# Editing a minibinder against a LytR/AlgR family response regulator

The target was a LytR/AlgR family response regulator transcription factor from Eubacteriales, possibly just one domain of it.

Target sequence: MKIAVCEDKAKEIDFLNIKIKKWAKEKNIDISIDNFTTAELFLFEWSDYDKYDIIFLDIKLSKMSGIELSNIIREKNNKVDIVFVTGFFKYALHGYRVGALQYLIKPIESSDLYFCLDKSLNRITNEFKESILILETTKKLLN

Starting minibinder: NPPVRAKDLTQGEKDHIKAVHAQGEALFARIRAEFGPEEGERRVREIQETDGYKEFKALYDEIVAAEQ

This is the structural model for those sequences.
């Protein structure tokens, strides 16, 4: 499971990393977490548009906002889970309209974070099961 | 004046605004419990008096009023 975090505050990055790693250990799954302090750094590294399964975005980033970044992400990938983690209520409707999985008001609870991670893991697992079923059906038709 | 009116929202959009409002109310309850009635209420008012919260709350209140 491949996870991105876009947040400019080190304390917030550390909080998310610790909680995500604890969740992964409890689920007994392998994860990778890439951390980006700006939207521009994320975009520089995001050349494979299917690279991440879930992206956690703060809205207030130093230059390009997390809302603007989410619009760019959705131009290229409508399936990746986006979770806003923000102190701002103002953009709740915009967050919904870009198809965010959740819009979480800081400070978040571990349960809110785990709900998002569980939902993304379940989506990936269901997509894998669907792919296996299609492959098995195709093999039957060719036989 | 918010550019978006409650009557123009889909039900999914309305439900999302209500869910974010519920998160806000839970946050305010935790602040009041942690800091007590005087300091807790002061901290809650600081959040509620921001322009961003007022815009959000105005949309929420419009949604609830339309559903009476």
């Amino acid at each position: 499971m491949k996870i991105a975090v876009c947040e400019d505050k080190a304390k917030e990055i550390d909080f998310l990393n610790i909680k995500i790693k604890k969740w992964a250990k409890e689920k007994n799954i392998d994860i990778s977490i890439d951390n980006f302090t700006t939207a521009e750094l994320f975009l520089f590294e995001w050349s494979d548009y299917d690279k991440y399964d879930i992206i956690f975005l703060d809205i207030k980033l130093s230059k390009m906002s997390g809302i603007e970044l989410s619009n760019i992400i959705r131009e290229k990938n409508n399936k990746v889970d986006i979770v806003f983690v923000t102190g701002f209520f103002k953009y709740a409707l915009h967050g919904y309209r870009v198809g965010a999985l959740q819009y979480l008001i800081k400070p978040i609870e571990s349960s809110d974070l785990y709900f998002c991670l569980d939902k993304s893991l379940n989506r990936i697992t269901n997509e894998f099961k669907e792919s296996i079923l299609i492959l098995e059906t195709t093999k039957k038709l060719l036989n | 004046n918010p550019p978006v009116r409650a009557k123009d929202l889909t039900q999914g959009e309305k439900d999302h605004i209500k869910a974010v409002h519920a998160q806000g109310e839970a946050l305010f309850a935790r602040i009041r419990a942690e800091f007590g009635p005087e300091e807790g209420e002061r901290r809650v008012r600081e959040i509620q008096e921001t322009d961003g919260y007022k815009e959000f709350k105005a949309l929420y209140d419009e949604i609830v009023a339309a559903e009476q």

All structures and effects on binding described here were computed, and none was tested by experiment.

## 1. I17L

I17L was predicted to be tolerated, with no real change from the start. In the binder's first helix, leucine lay against the target's A92 and L93 just as isoleucine had. The two side chains are equally large and similarly hydrophobic, which probably made them interchangeable here. The starting design remained the current lead.

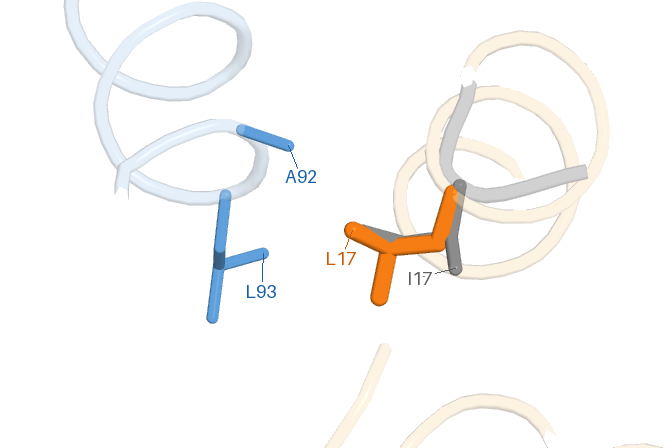
I17L beside the target's A92 and L93, with the old side chain in gray, the new one in orange and target residues in blue. Here and below, any dashes link polar atoms that lie close in one sampled model; a bond that most other predictions lack is treated as absent in the text.

## 2. G24W

G24W ranked far lower and was dropped. The glycine, in helix 1, had only grazed the target's F89, and with tryptophan the complex could not be modeled reliably. That left no new contacts to interpret, though a plausible inference is that the site had no room for a large ring.

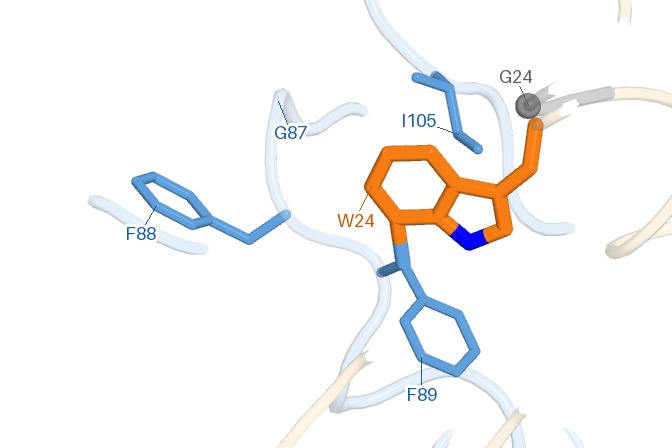
G24W with the target's G87, F88, F89 and I105.

## 3. F56A

The F56A mutant was predicted to bind worse. From helix 3, phenylalanine had reached both F89 and A92 on the target, whereas alanine kept only F89. The binder's I17 also lost touch with A92, and its V20 with F89. The ring seemed to support a whole hydrophobic cluster, and it was retained.

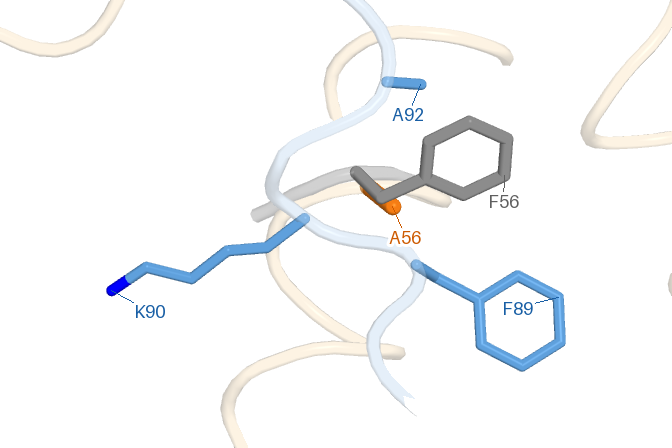
F56A near the target's F89, K90 and A92.

## 4. E13L

E13L brought a large predicted loss. This helix 1 glutamate had rested against the target's L93 and Y96 while forming a salt bridge with R97. Leucine gave no dependable binding arrangement. It has no charge to pair with arginine, which may explain the result, and the glutamate stayed.

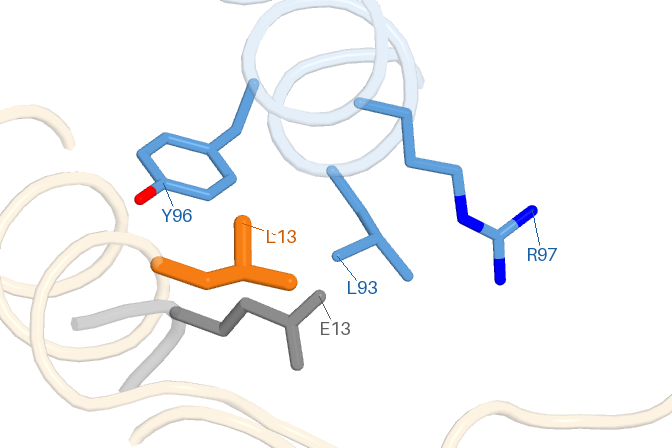
E13L alongside the target's L93, Y96 and R97.

## 5. T10I

T10I ranked higher and became the current lead. The threonine, in the loop before helix 1, had made no consistent contact with the target, and isoleucine only brushed the target's Y96. Meanwhile, the binder's E55 lost its salt bridge to the target's K90. These contacts did not account for the gain.

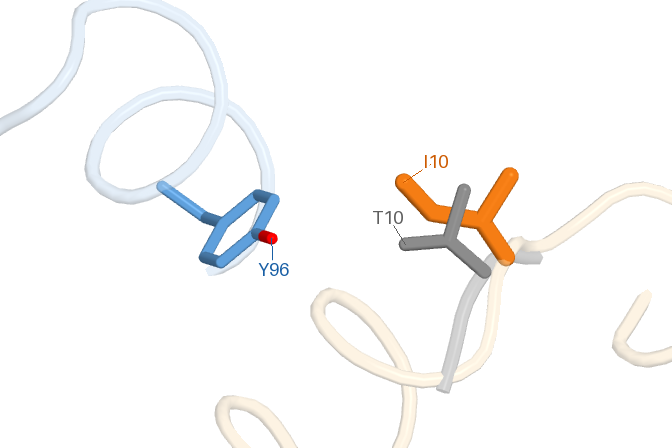
T10I and the target's Y96.

## 6. I47W

I47W was predicted to be advantageous and joined T10I in the current lead. Isoleucine had hardly reached the target's F89 from helix 2, but tryptophan settled against G87, F89 and I105. Its broad ring probably covered hydrophobic surface that the shorter side chain had left open.

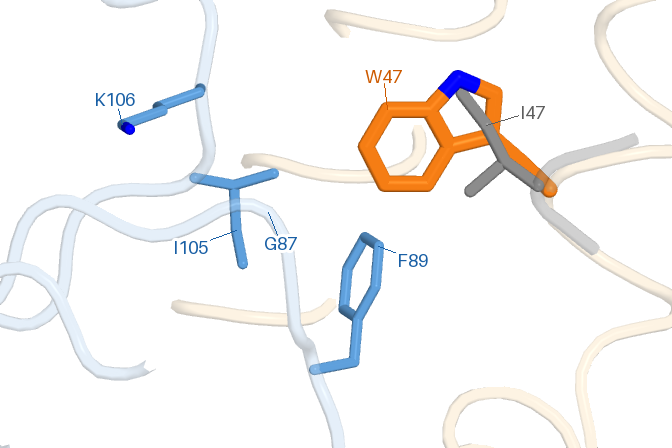
I47W with the target's G87, F89, I105 and K106.

## 7. G52D

Predicted affinity was higher with G52D. The glycine in helix 3 had made only a glancing contact with the target's K90. Aspartate fitted against the target loop at F88, F89 and K90 and hydrogen-bonded to the backbone of F89 and K90. A short carboxylate is well suited to accepting bonds from backbone NH groups, the likely source of the gain. The current lead now carried T10I + I47W + G52D.

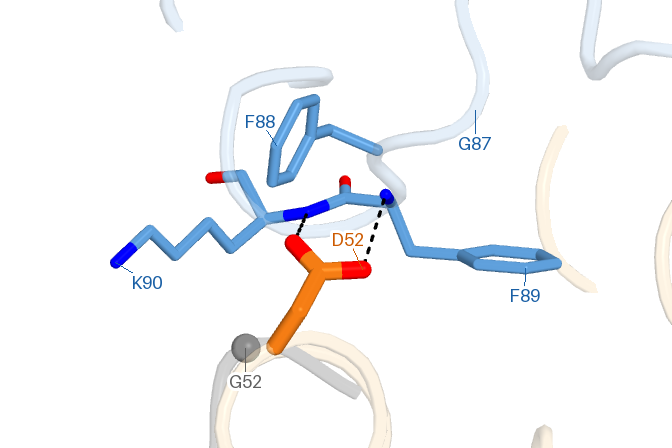
G52D at the target's G87, F88, F89 and K90.

## 8. E13Y

E13Y was predicted to bind far worse than the current lead. Tyrosine preserved glutamate's contacts with the target's L93 and Y96, but the salt bridge to R97 disappeared, and the binder's L9 no longer met L93. Both uncharged replacements had now fared badly, suggesting that hydrophobic contact could not substitute for the charge pair.

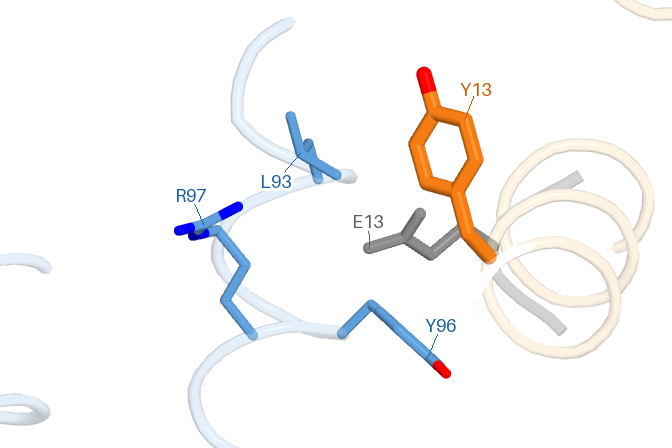
E13Y next to the target's L93, Y96 and R97.

## 9. D52W

D52W was predicted to be severely damaging. Tryptophan still touched the target's F88, F89 and K90 and even added G87, but it lacked aspartate's backbone hydrogen bonds. Covering more of the loop apparently did not make up for losing those polar interactions, so aspartate was kept.

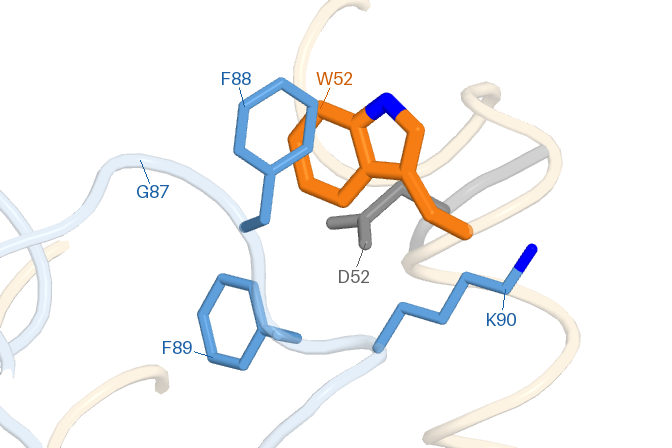
D52W against the target's G87, F88, F89 and K90.

## 10. G12E

G12E ranked about level with the current lead and was not adopted. Glycine in helix 1 had only skimmed the target's Y96, while glutamate leaned on it more fully. The new side chain made no salt bridge or hydrogen bond with the target, and the extra contact seemed to be worth little.

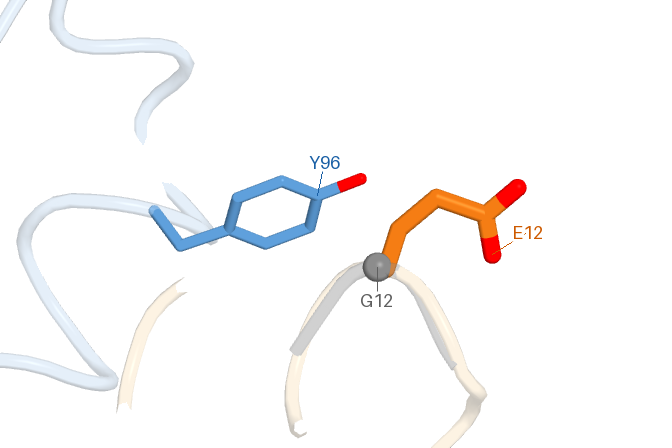
G12E beside the target's Y96.

## 11. R30D

With R30D, predicted affinity was lower. The helix 1 arginine had formed a salt bridge with the target's E109, and aspartate put a negative charge near that glutamate instead. The binder's W47 also lost contact with the target's I105. Exchanging attraction for repulsion was the likeliest cause, and arginine stayed in place.

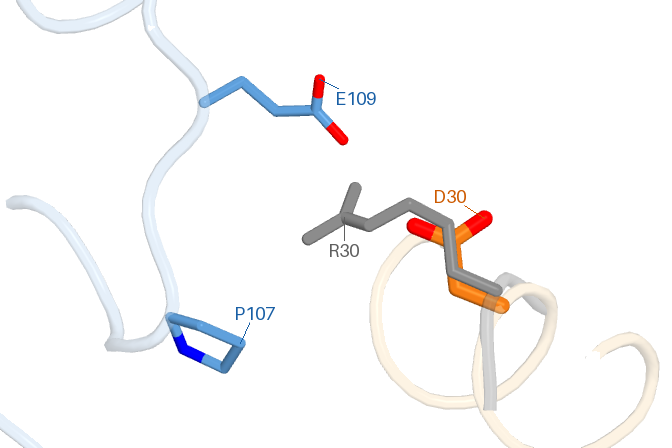
R30D near the target's P107 and E109.

## 12. Y53F

Y53F left predicted binding essentially unchanged. Both side chains met the target's F89 from helix 3, so the ring appeared to supply the contact and the hydroxyl looked dispensable. The current lead kept its tyrosine.

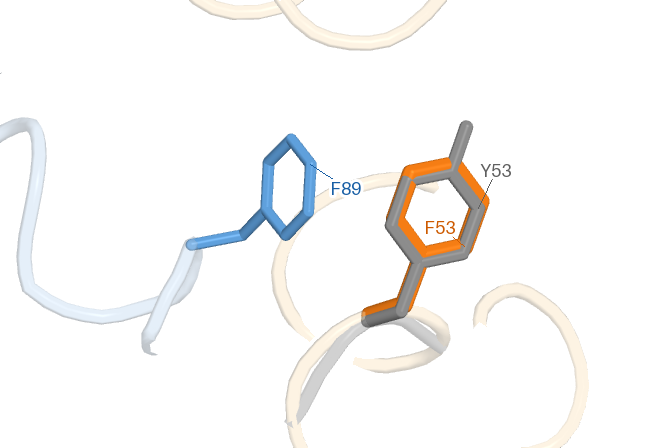
Y53F with the target's F89.

## 13. E55Q

The E55Q mutant ranked much the same as the current lead and was set aside. Glutamine, like glutamate, lay along the target's K90 from helix 3. The salt bridge there had already vanished with T10I, which may be why removing the charge made so little difference.

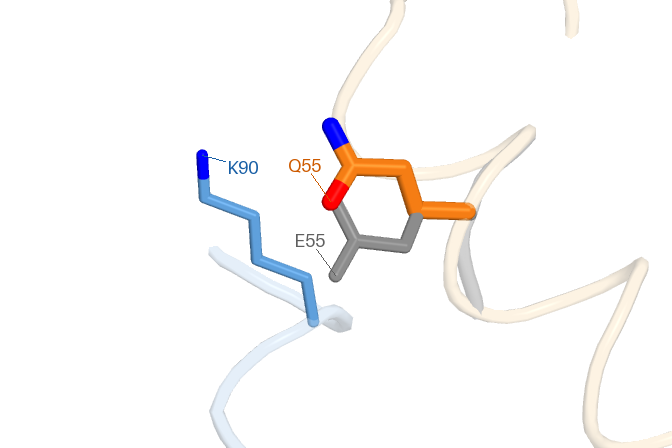
E55Q alongside the target's K90.

## 14. Q23R

Q23R gave neither a predicted gain nor a loss and was not carried forward. Glutamine in helix 1 had hydrogen-bonded to the backbone of the target's Y103 and I105. Arginine traded those bonds for a hydrogen bond to Q102 and a salt bridge to D112, while keeping the contact with L104. The binder's V20 also lost its contact with I105. The old and new interactions seemed roughly to balance.

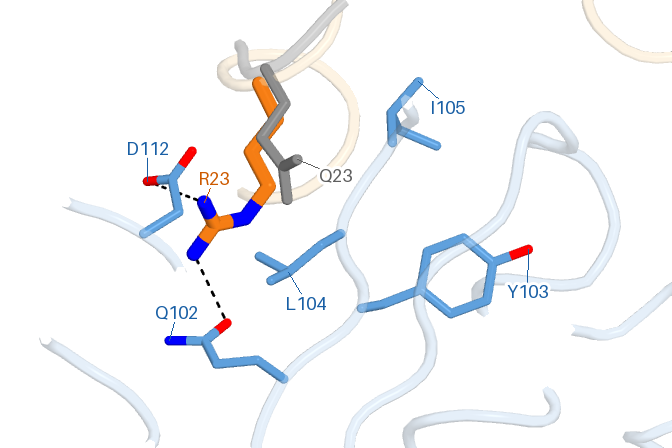
Q23R with the target's Q102, Y103, L104, I105 and D112.

## 15. I17W

I17W ranked lower, and isoleucine was retained. Tryptophan touched the same target residues, A92 and L93, but the binder's V20 lost contact with the target's F89, as did its F56 with A92. Since leucine had been tolerated, the trouble was probably bulk that pushed neighboring side chains out of position.

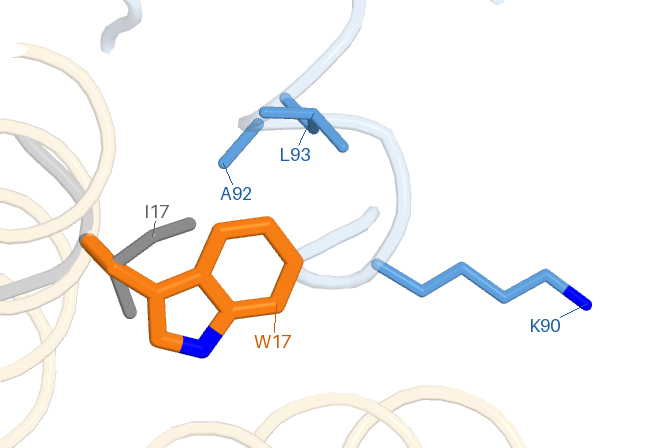
I17W near the target's K90, A92 and L93.

## 16. D52Y

A large predicted loss followed D52Y. Tyrosine stayed against the target's F88 and K90 but gave up the F89 contact and aspartate's backbone hydrogen bonds. Together with the tryptophan result, this suggested that the loop favored a compact hydrogen-bond acceptor over an aromatic ring. The current lead was unchanged.

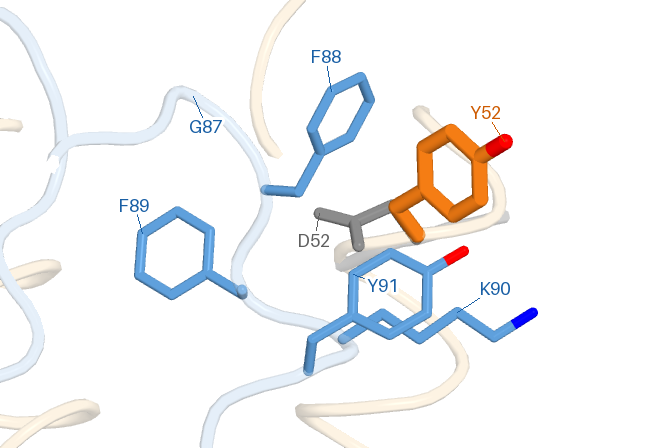
D52Y at the target's G87, F88, F89, K90 and Y91.

## 17. V20F

V20F was predicted to bind worse and was discarded. In helix 1, phenylalanine met the same target residues as valine: F89, A92, Y103 and I105. The binder's F28 gained a contact with F89, but its F56 lost the one with A92. The larger ring may have crowded a site that valine already filled.

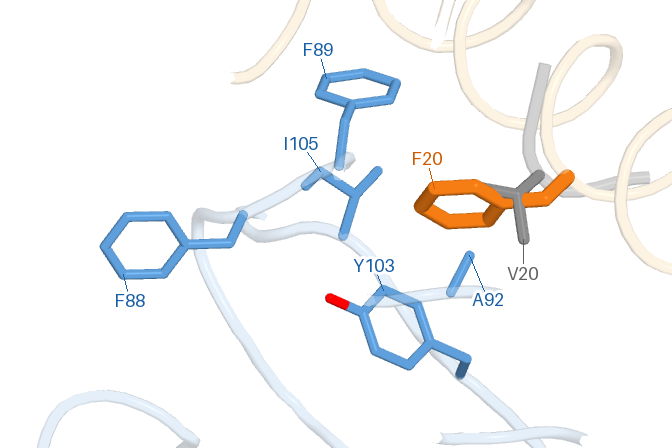
V20F among the target's F88, F89, A92, Y103 and I105.

## The final design

The best design overall was T10I + I47W + G52D. It ranked far higher than the start, and its interface was modeled with confidence.

Final sequence: NPPVRAKDLIQGEKDHIKAVHAQGEALFARIRAEFGPEEGERRVREWQETDDYKEFKALYDEIVAAEQ

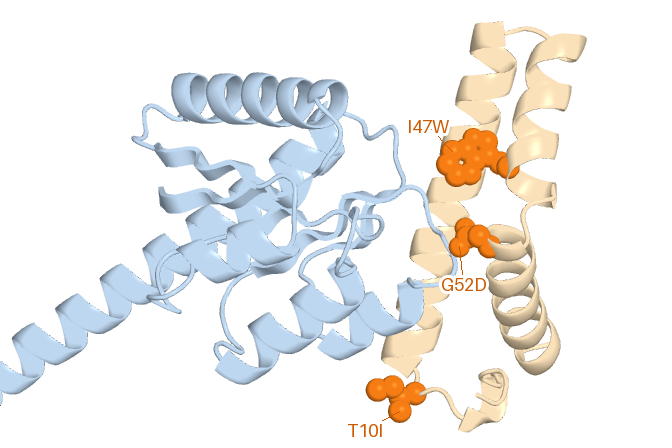
The final complex, with the target in pale blue, the binder in pale orange and the side chains changed from the start as orange spheres.

## What this target wants from a binder

The predictions favored a closely fitted hydrophobic cluster over the target's F89, A92, L93 and I105. On the binder, that meant a compact valine at position 20, isoleucine or leucine at 17, tryptophan at 47, phenylalanine at 56 and an aromatic ring at 53.

Around that cluster, they favored polar side chains with specific partners: the binder's E13 for the target's R97, R30 for E109, and D52 for the backbone of F89 and K90. Position 23 accepted either glutamine or arginine, while the edits at 12 and 55 made little difference. Isoleucine was preferred to threonine at 10, although it had no steady target contact in the final model.

The predictions argued against large rings at binder positions 17, 20, 24 and 52, trimming 56 to alanine, replacing the acid at 13 with a hydrophobic residue, and placing a negative charge at 30. Added bulk appeared to help where it reached uncovered surface, as at 47, and to hurt where it disturbed existing packing or displaced a polar partner.